The target is a tetratricopeptide repeat-containing protein from Marininema halotolerans, or possibly one domain of it. The binding site lies along its C-terminal helices and mixes aromatic and aliphatic side chains with many charged ones.

Target sequence: MTSQHLLTSETYLTDAYSGYGILLSHQDRNDEAKELFEQAIANAEKNDNAPKLTYALRVMGDFWKNRGNRLEAIPHYERALELAQKFSYKQDENKLYYRLSQCYQDYDQKEFERCLLNMYKSQKALRGEENEILED

The binder is a helical minibinder of 77 residues, and its starting sequence is: HPFTARELREMIREFADYLAKLFRKRERIRRRAERASGKDRREAERFLDQIDSDDFESLFFFLRALVRLAERLERSR

This is the structural model for those sequences.
């Protein structure tokens, strides 16, 4: 009971770290932003919060990719992808293959094509029959 | 594994059709939101936010990547 309440509080802190880090990065306060993203990751790890850890790792990857540092982004995305596959977070898996495709594009053609194929597969799985959402 | 030219053409057709349907649905919802107020407007705008996440950007990126790859394969052979 107490552990569940504390985990909810720590989940809030993880999101606050990620959100504030994103705000700081938009202001070009990148060292401060990076520190907050590290705290979000550490907090999610400490609490074994796989969904929040997956998100925090993706945010850290986005931080590096948006600064043009694809090589630094890749290990964060790959770690998030491993979690998404392990726990069947299908939407996260699709989002991560997209981001990895962007990182590998014009850098590693074999990895780029592999990520595109897996992005296709994950997209198709999310949509079921590819028109299901569109039939609304 | 590497794409074949046949696979690329199939994927391009599939996703071009999917994108066209998604744009038409988004446009219908956007026009309804313009005419709506209160709760109905908030509902439509919430739905549009879901559609406007990474989905359109990722789908356009994917389609362009497939087309470029297909063009590269056709030039090679």
């Amino acid at each position: 009971m107490t552990s569940q309440h504390l985990l909810t509080s720590e989940t809030y802190l993880t999101d606050a770290y990620s959100g504030y880090g994103i705000l700081l990065s938009h202001q070009d306060r990148n060292d401060e932003a990076k520190e907050l993203f590290e705290q979000a990751i550490a907090n999610a790890e400490k609490n074994d919060n796989a969904p929040k850890l997956t998100y925090a790792l993706r945010v850290m990857g986005d931080f590096w990719k948006n600064r043009g540092n694809r090589l630094e982004a890749i290990p964060h995305y790959e770690r998030a992808l491993e979690l998404a596959q392990k726990f069947s977070y299908k939407q996260d898996e699709n989002k991560l293959y997209y981001r990895l495709s962007q990182c590998y594009q014009d850098y590693d053609q074999k990895e780029f094509e592999r990520c595109l194929l897996n992005m296709y597969k994950s997209q198709k799985a999310l949509r079921g029959e590819e028109n299901e959402i569109l039939e609304d | 594994h590497p794409f074949t030219a046949r696979e690329l053409r199939e994927m391009i057709r599939e996703f071009a059709d999917y994108l066209a349907k998604l744009f038409r649905k988004r446009e219908r919802i956007r026009r309804r939101a313009e005419r709506a107020s209160g709760k109905d407007r908030r509902e439509a705008e919430r739905f549009l936010d879901q559609i406007d996440s990474d989905d359109f950007e990722s789908l356009f990126f994917f389609l362009r990547a497939l087309v470029r790859l297909a063009e590269r394969l056709e030039r090679s052979r």

All structures here are computer models, and every binding outcome is predicted from them rather than measured. Each step alters the current lead, the best design so far, and is compared with it. Substitutions always refer to the binder.

## Step 1: F61M

If we swap in F61M, does the binder hold the target any differently?

Result: Yes, its predicted hold is far weaker. Binder F61, in helix 3, rests against target Y98, S101, Q102 and Q105. With methionine, the model cannot place the binder reliably. A flexible chain is probably a poor replacement for a broad, rigid ring on this surface. F61 stays.

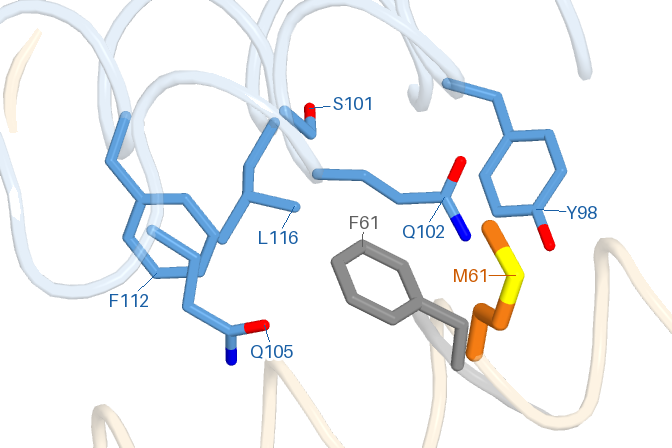
F61M laid onto the earlier pose near target Y98, S101, Q102 and Q105, with the old side chain gray, the new one orange and target residues blue. Throughout, dashed lines are the polar contacts of just the one model drawn; the description keeps to bonds found in a majority of the models.

## Step 2: Y18E

Does Y18E weaken or strengthen binding?

Result: It weakens predicted binding. Binder Y18, in helix 1, lies against target R127 and L134, and the glutamate variant has no dependable pose. Although glutamate could in principle pair with arginine, it lacks the flat face that likely lets tyrosine cover both side chains. Y18 stays.

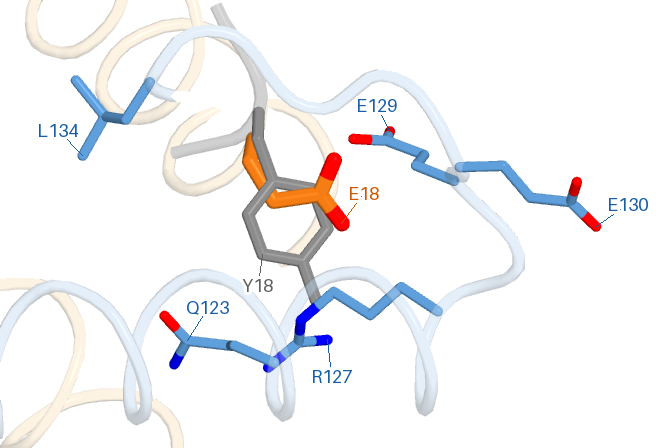
Y18E beside target Q123, R127, E130 and L134.

## Step 3: F61L

Does the F61L variant still hold the target as well as before?

Result: No, it is predicted to hold far less well. Leucine keeps the position hydrophobic, yet the binder's placement again becomes uncertain. Together with F61M, this suggests that the patch around target Y98 and Q102 needs the size or shape of the ring as well as its nonpolar character. The lead is unchanged.

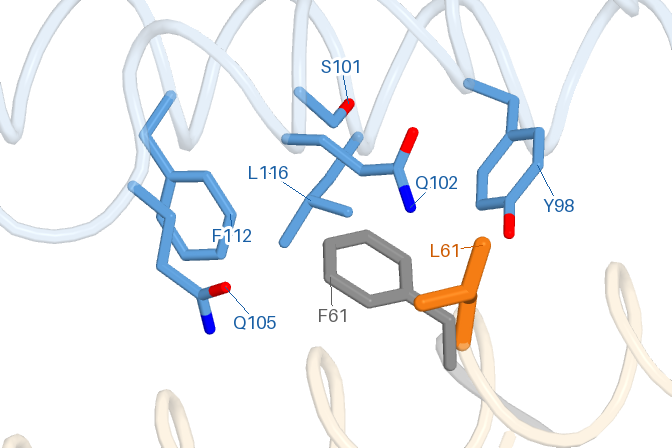
F61L laid onto the earlier pose, near target Y98, S101, Q102 and Q105.

## Step 4: R28T and R68K

Would you expect R28T with R68K to help the binder engage the target?

Result: No, modelled engagement is about the same. Binder R28 in helix 1 only grazes target D136, and binder R68 in helix 3 only grazes target Q105. Neither replacement makes a lasting contact, so there was probably little to lose. The pair is not kept.

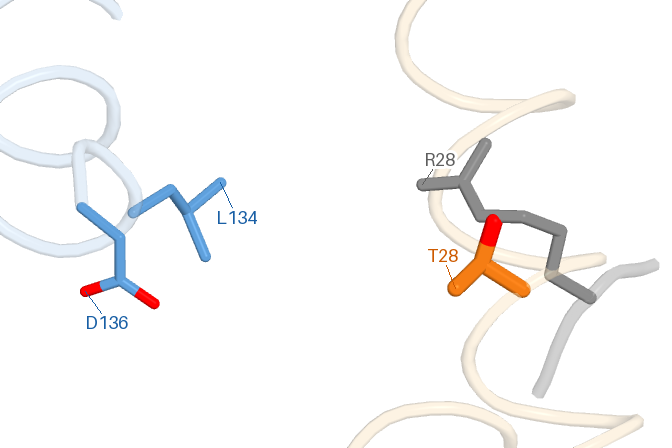
R28T, one of the two substitutions, near target L134 and D136.

## Step 5: K21N

Should K21N be considered a downgrade from the current lead?

Result: No, it is predicted to be a lateral move. Binder K21, in helix 1, just brushes target L134, and the shorter asparagine has no consistent partner. This position appears peripheral, and the lead keeps its lysine.

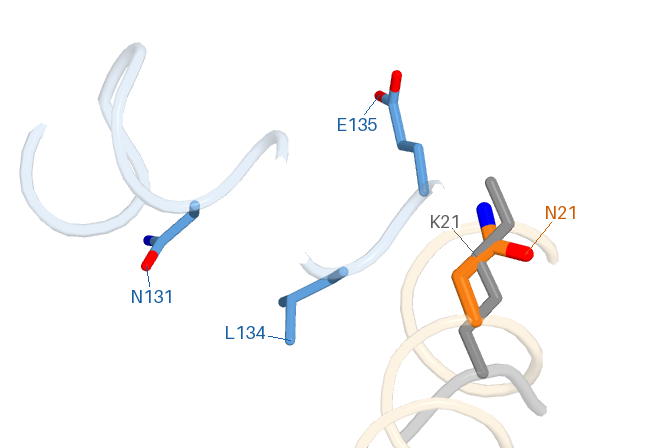
K21N near target N131, L134 and E135.

## Step 6: F62T

How does the F62T variant bind compared with the current lead?

Result: It binds more weakly in the prediction. Binder F62, in helix 3, spans target L116, M119 and Y120, whereas threonine reaches only M119. Binder L66 picks up contact with target L116, but this apparently cannot make up for a large ring covering the hydrophobic patch. F62 stays.

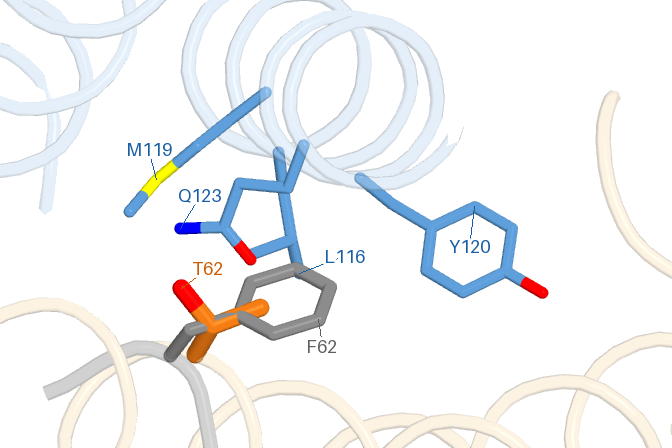
F62T against target L116, M119, Y120 and Q123.

## Step 7: E14K

With E14K swapped in, does the binder's grip change?

Result: Yes, the predicted grip is much weaker. Binder E14, in helix 1, hydrogen bonds to target Y120 and forms a salt bridge with target K124. The lysine variant yields no trustworthy pose. Losing the carboxylate is the likely cause, perhaps made worse by putting a positive charge beside a basic patch. E14 stays.

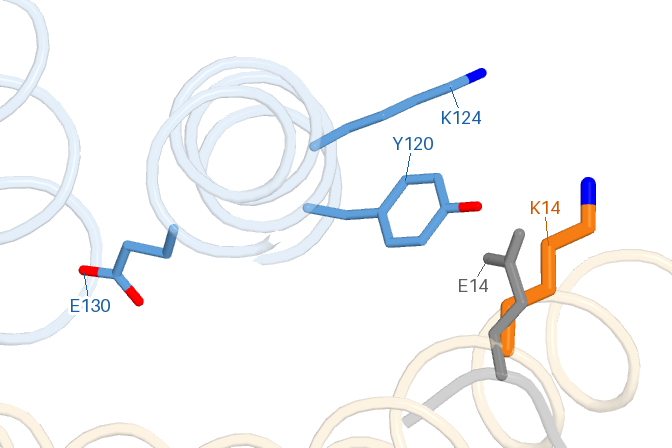
E14K near target Y120, K124 and E130.

## Step 8: M11P and L69V

Do M11P and L69V together strengthen or weaken binding?

Result: They greatly weaken predicted binding. In the lead, binder M11 in helix 1 leans on target Y120, and binder L69 in helix 3 leans on target E113. The variant does not settle into a reliable pose. Proline can disrupt a helix and valine has less reach than leucine, but their effects cannot be separated here. Neither is kept.

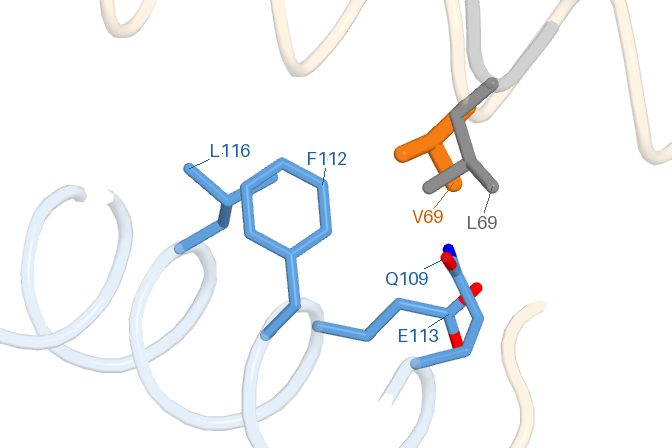
L69V, one of the two substitutions, near target Q109, F112, E113 and L116.

## Step 9: P2I and E57D

With P2I and E57D, does the binder hold on as well as before?

Result: Yes, and it is predicted to hold better. In the binder's N-terminal loop, P2 hardly meets target E113, while I2 both rests against it and makes a backbone hydrogen bond to it. Unlike proline, isoleucine has a backbone NH to donate. Binder H1 also gains a hydrogen bond to target E113, while binder E14 loses its salt bridge with target K124.

In helix 3, binder residue 57 only skims target Y98 before and after. The contacts point toward P2I, but neither substitution is tested alone. Both enter the current lead.

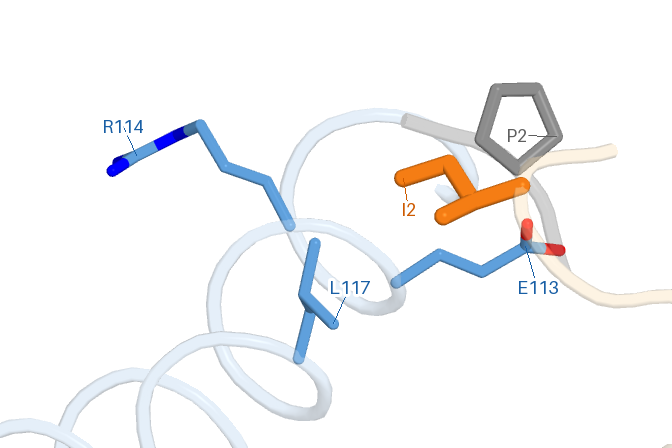
P2I, one of the two substitutions, beside target E113, R114 and L117.

## Step 10: A65R

Should we expect A65R to help the binder engage?

Result: No, it is predicted to hinder engagement severely. Binder A65, in helix 3, sits against target L116. Arginine trades that contact for a hydrogen bond to target Q105. Meanwhile, binder F61 loses its packing with target S101 and Q105, and binder D54 loses a salt bridge with target R99. The long side chain seems to crowd a snug interface and disturb its neighbors. A65 stays.

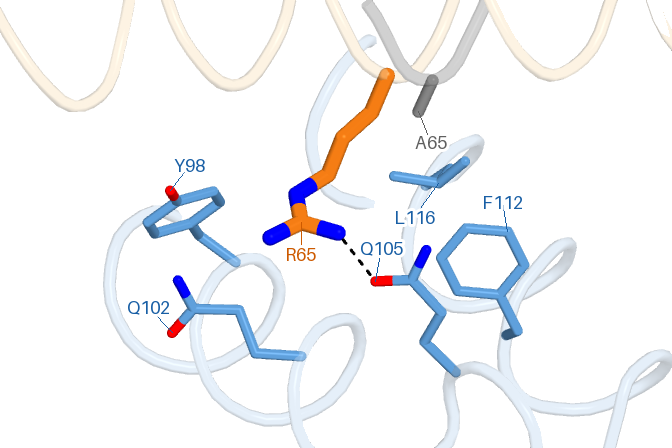
A65R among target Y98, Q102, Q105, F112 and L116.

## Step 11: M11F and S58A

Is the variant with M11F and S58A a downgrade?

Result: Yes, the prediction is a large downgrade. Binder M11 contacts target Y120, and binder S58 in helix 3 contacts target Y98. With both replaced, the pose is uncertain. Phenylalanine may fit poorly where methionine can flex, or the serine hydroxyl may matter, and this step cannot say which. Both are discarded.

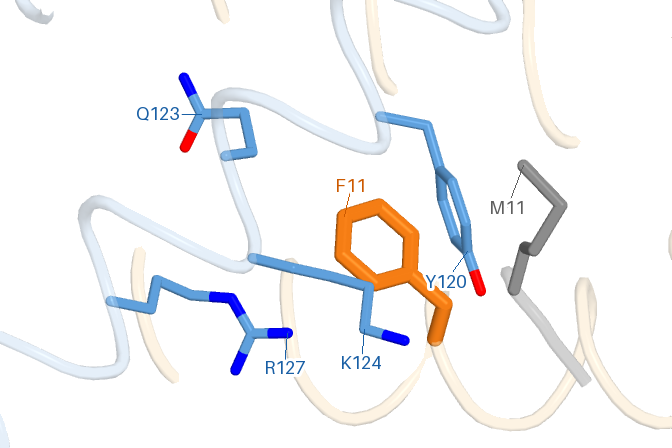
M11F, one of the two substitutions, near target Y120, Q123, K124 and R127.

## Step 12: E14N

How does E14N compare with the current lead in binding?

Result: Its predicted binding is far weaker. In this lead, binder E14 lies against target Y120, hydrogen bonds to it and forms a salt bridge with target R127. The shorter, neutral asparagine keeps only a faint touch on R127. Since both lysine and asparagine fare badly, the position probably needs glutamate's negative charge, and perhaps its reach. The lead is unchanged.

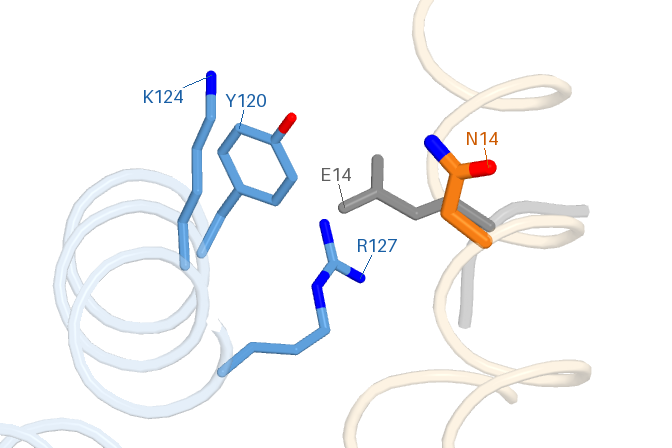
E14N near target Y120, K124 and R127.

## Step 13: H1S

If we swap in H1S, does the binder hold on any differently?

Result: Yes, it holds on better in the model. At the tip of the binder's N-terminal loop, histidine and serine each hydrogen bond to target E113. A small hydroxyl side chain is a reasonable partner for a carboxylate, but the unchanged contacts do not explain the gain. H1S joins the current lead.

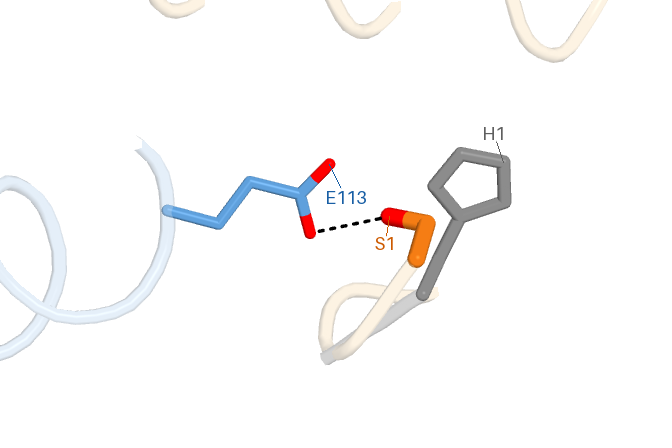
H1S beside target E113.

## Step 14: K21A

Does K21A weaken or strengthen binding?

Result: Neither, as predicted binding is about level. Alanine gives up the light touch of binder K21 on target L134. Elsewhere, binder D54 gains a salt bridge with target K95, with no evident net benefit. As with K21N, the side chain here seems to matter little, and the substitution is not kept.

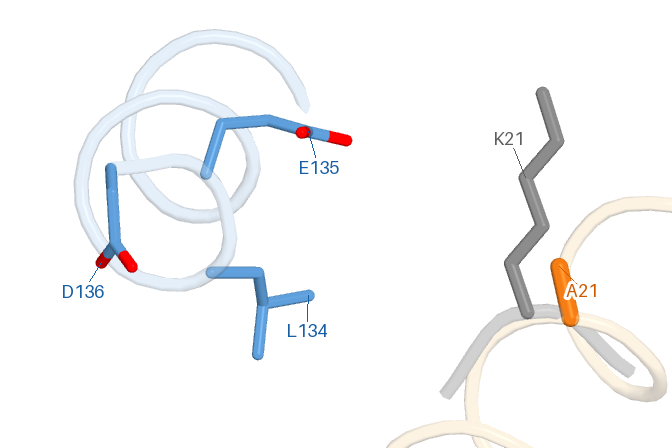
K21A near target L134, E135 and D136.

## Step 15: M11N

Does the M11N variant hold the target as well as the current lead does?

Result: No, its computed hold is much poorer. Binder M11 packs against target Y120, and with asparagine no convincing pose emerges. This time position 11 changes alone, so its importance is clearer. A long, flexible, nonpolar side chain probably suits the tyrosine ring, a reading that also fits the paired proline and phenylalanine variants. M11 stays.

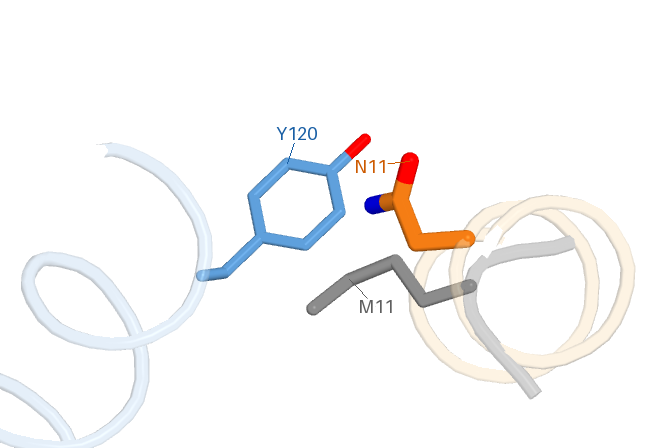
M11N laid onto the earlier pose, next to target Y120.

## Step 16: L59M

Would you expect L59M to help engagement?

Result: Yes, the prediction is that it helps. Binder L59, in helix 3, packs against target Q123, while methionine only skirts it, so the local contact does not explain the gain.

Farther away, binder F47 in helix 2 meets target I133, and binder D54 and D55 form salt bridges with target K95, although binder F15 loses contact with target R127. The unbranched methionine may let the helices seat a little differently. L59M is carried forward.

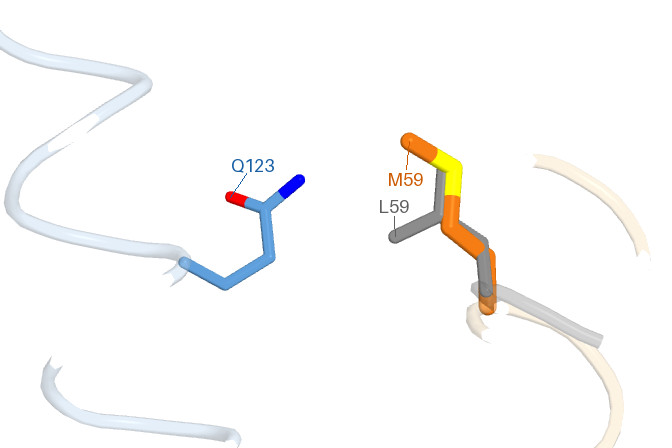
L59M beside target Q123.

## Step 17: Y18Q

Should Y18Q count as a downgrade from the current lead?

Result: Yes, it is a predicted downgrade. Binder Y18 now lies across target Q123, R127 and L134 and hydrogen bonds to target E130. Glutamine touches and hydrogen bonds to R127 alone. The contact of binder F47 with target I133 also disappears, as do the salt bridges from binder D54 and D55 to target K95. As with Y18E, a polar chain seems unable to replace the ring's broad coverage. Y18 stays.

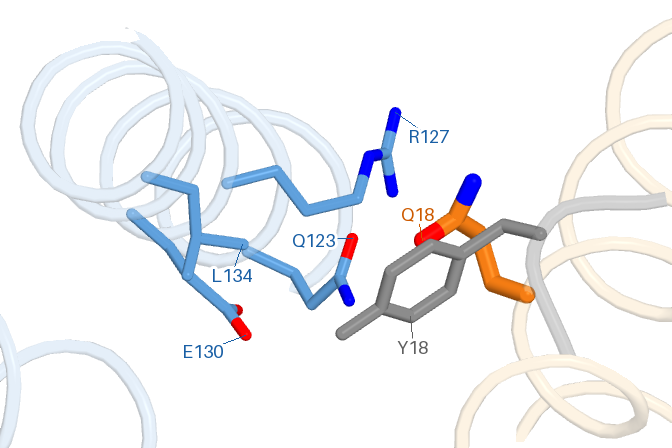
Y18Q among target Q123, R127, E130 and L134.

## The final design

The best design is the lead from step 16, which carries H1S, P2I, E57D and L59M. It is predicted to bind far better than the starting design, and its interface is modelled with confidence.

Final sequence: SIFTARELREMIREFADYLAKLFRKRERIRRRAERASGKDRREAERFLDQIDSDDFDSMFFFLRALVRLAERLERSR

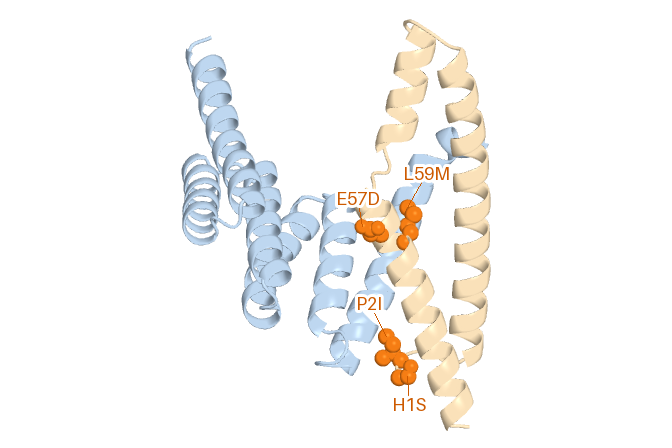
The whole final complex, with the target pale blue, the binder pale orange and the side chains that differ from the start as orange spheres.

## What this target wants

The predictions favor an interface carried by aromatic binder residues: F61 against target Y98, S101, Q102 and Q105, F62 over target L116, M119 and Y120, and Y18 across target R127 and L134. Around target Y120, they favor a flexible, nonpolar methionine at binder position 11 and a glutamate at 14 that can also reach a basic neighbor. Binder position 65, facing target L116, appears best kept small.

The modelled gains come from the edges. They favor binder S1 and I2 beside target E113, though I2 is tested only with D57, and methionine at binder position 59, whose effect seems indirect. Binder D54 and D55 complement target K95 in the final model, but their contribution is not tested directly. Binder positions 21, 28 and 68 tolerate the substitutions tried.

The predictions argue against replacing the aromatic rings, even with other hydrophobic side chains at binder position 61. They also disfavor removing or reversing the charge at 14, putting a short polar residue at 11, and giving up close packing at 65 for a bulky hydrogen-bonding side chain.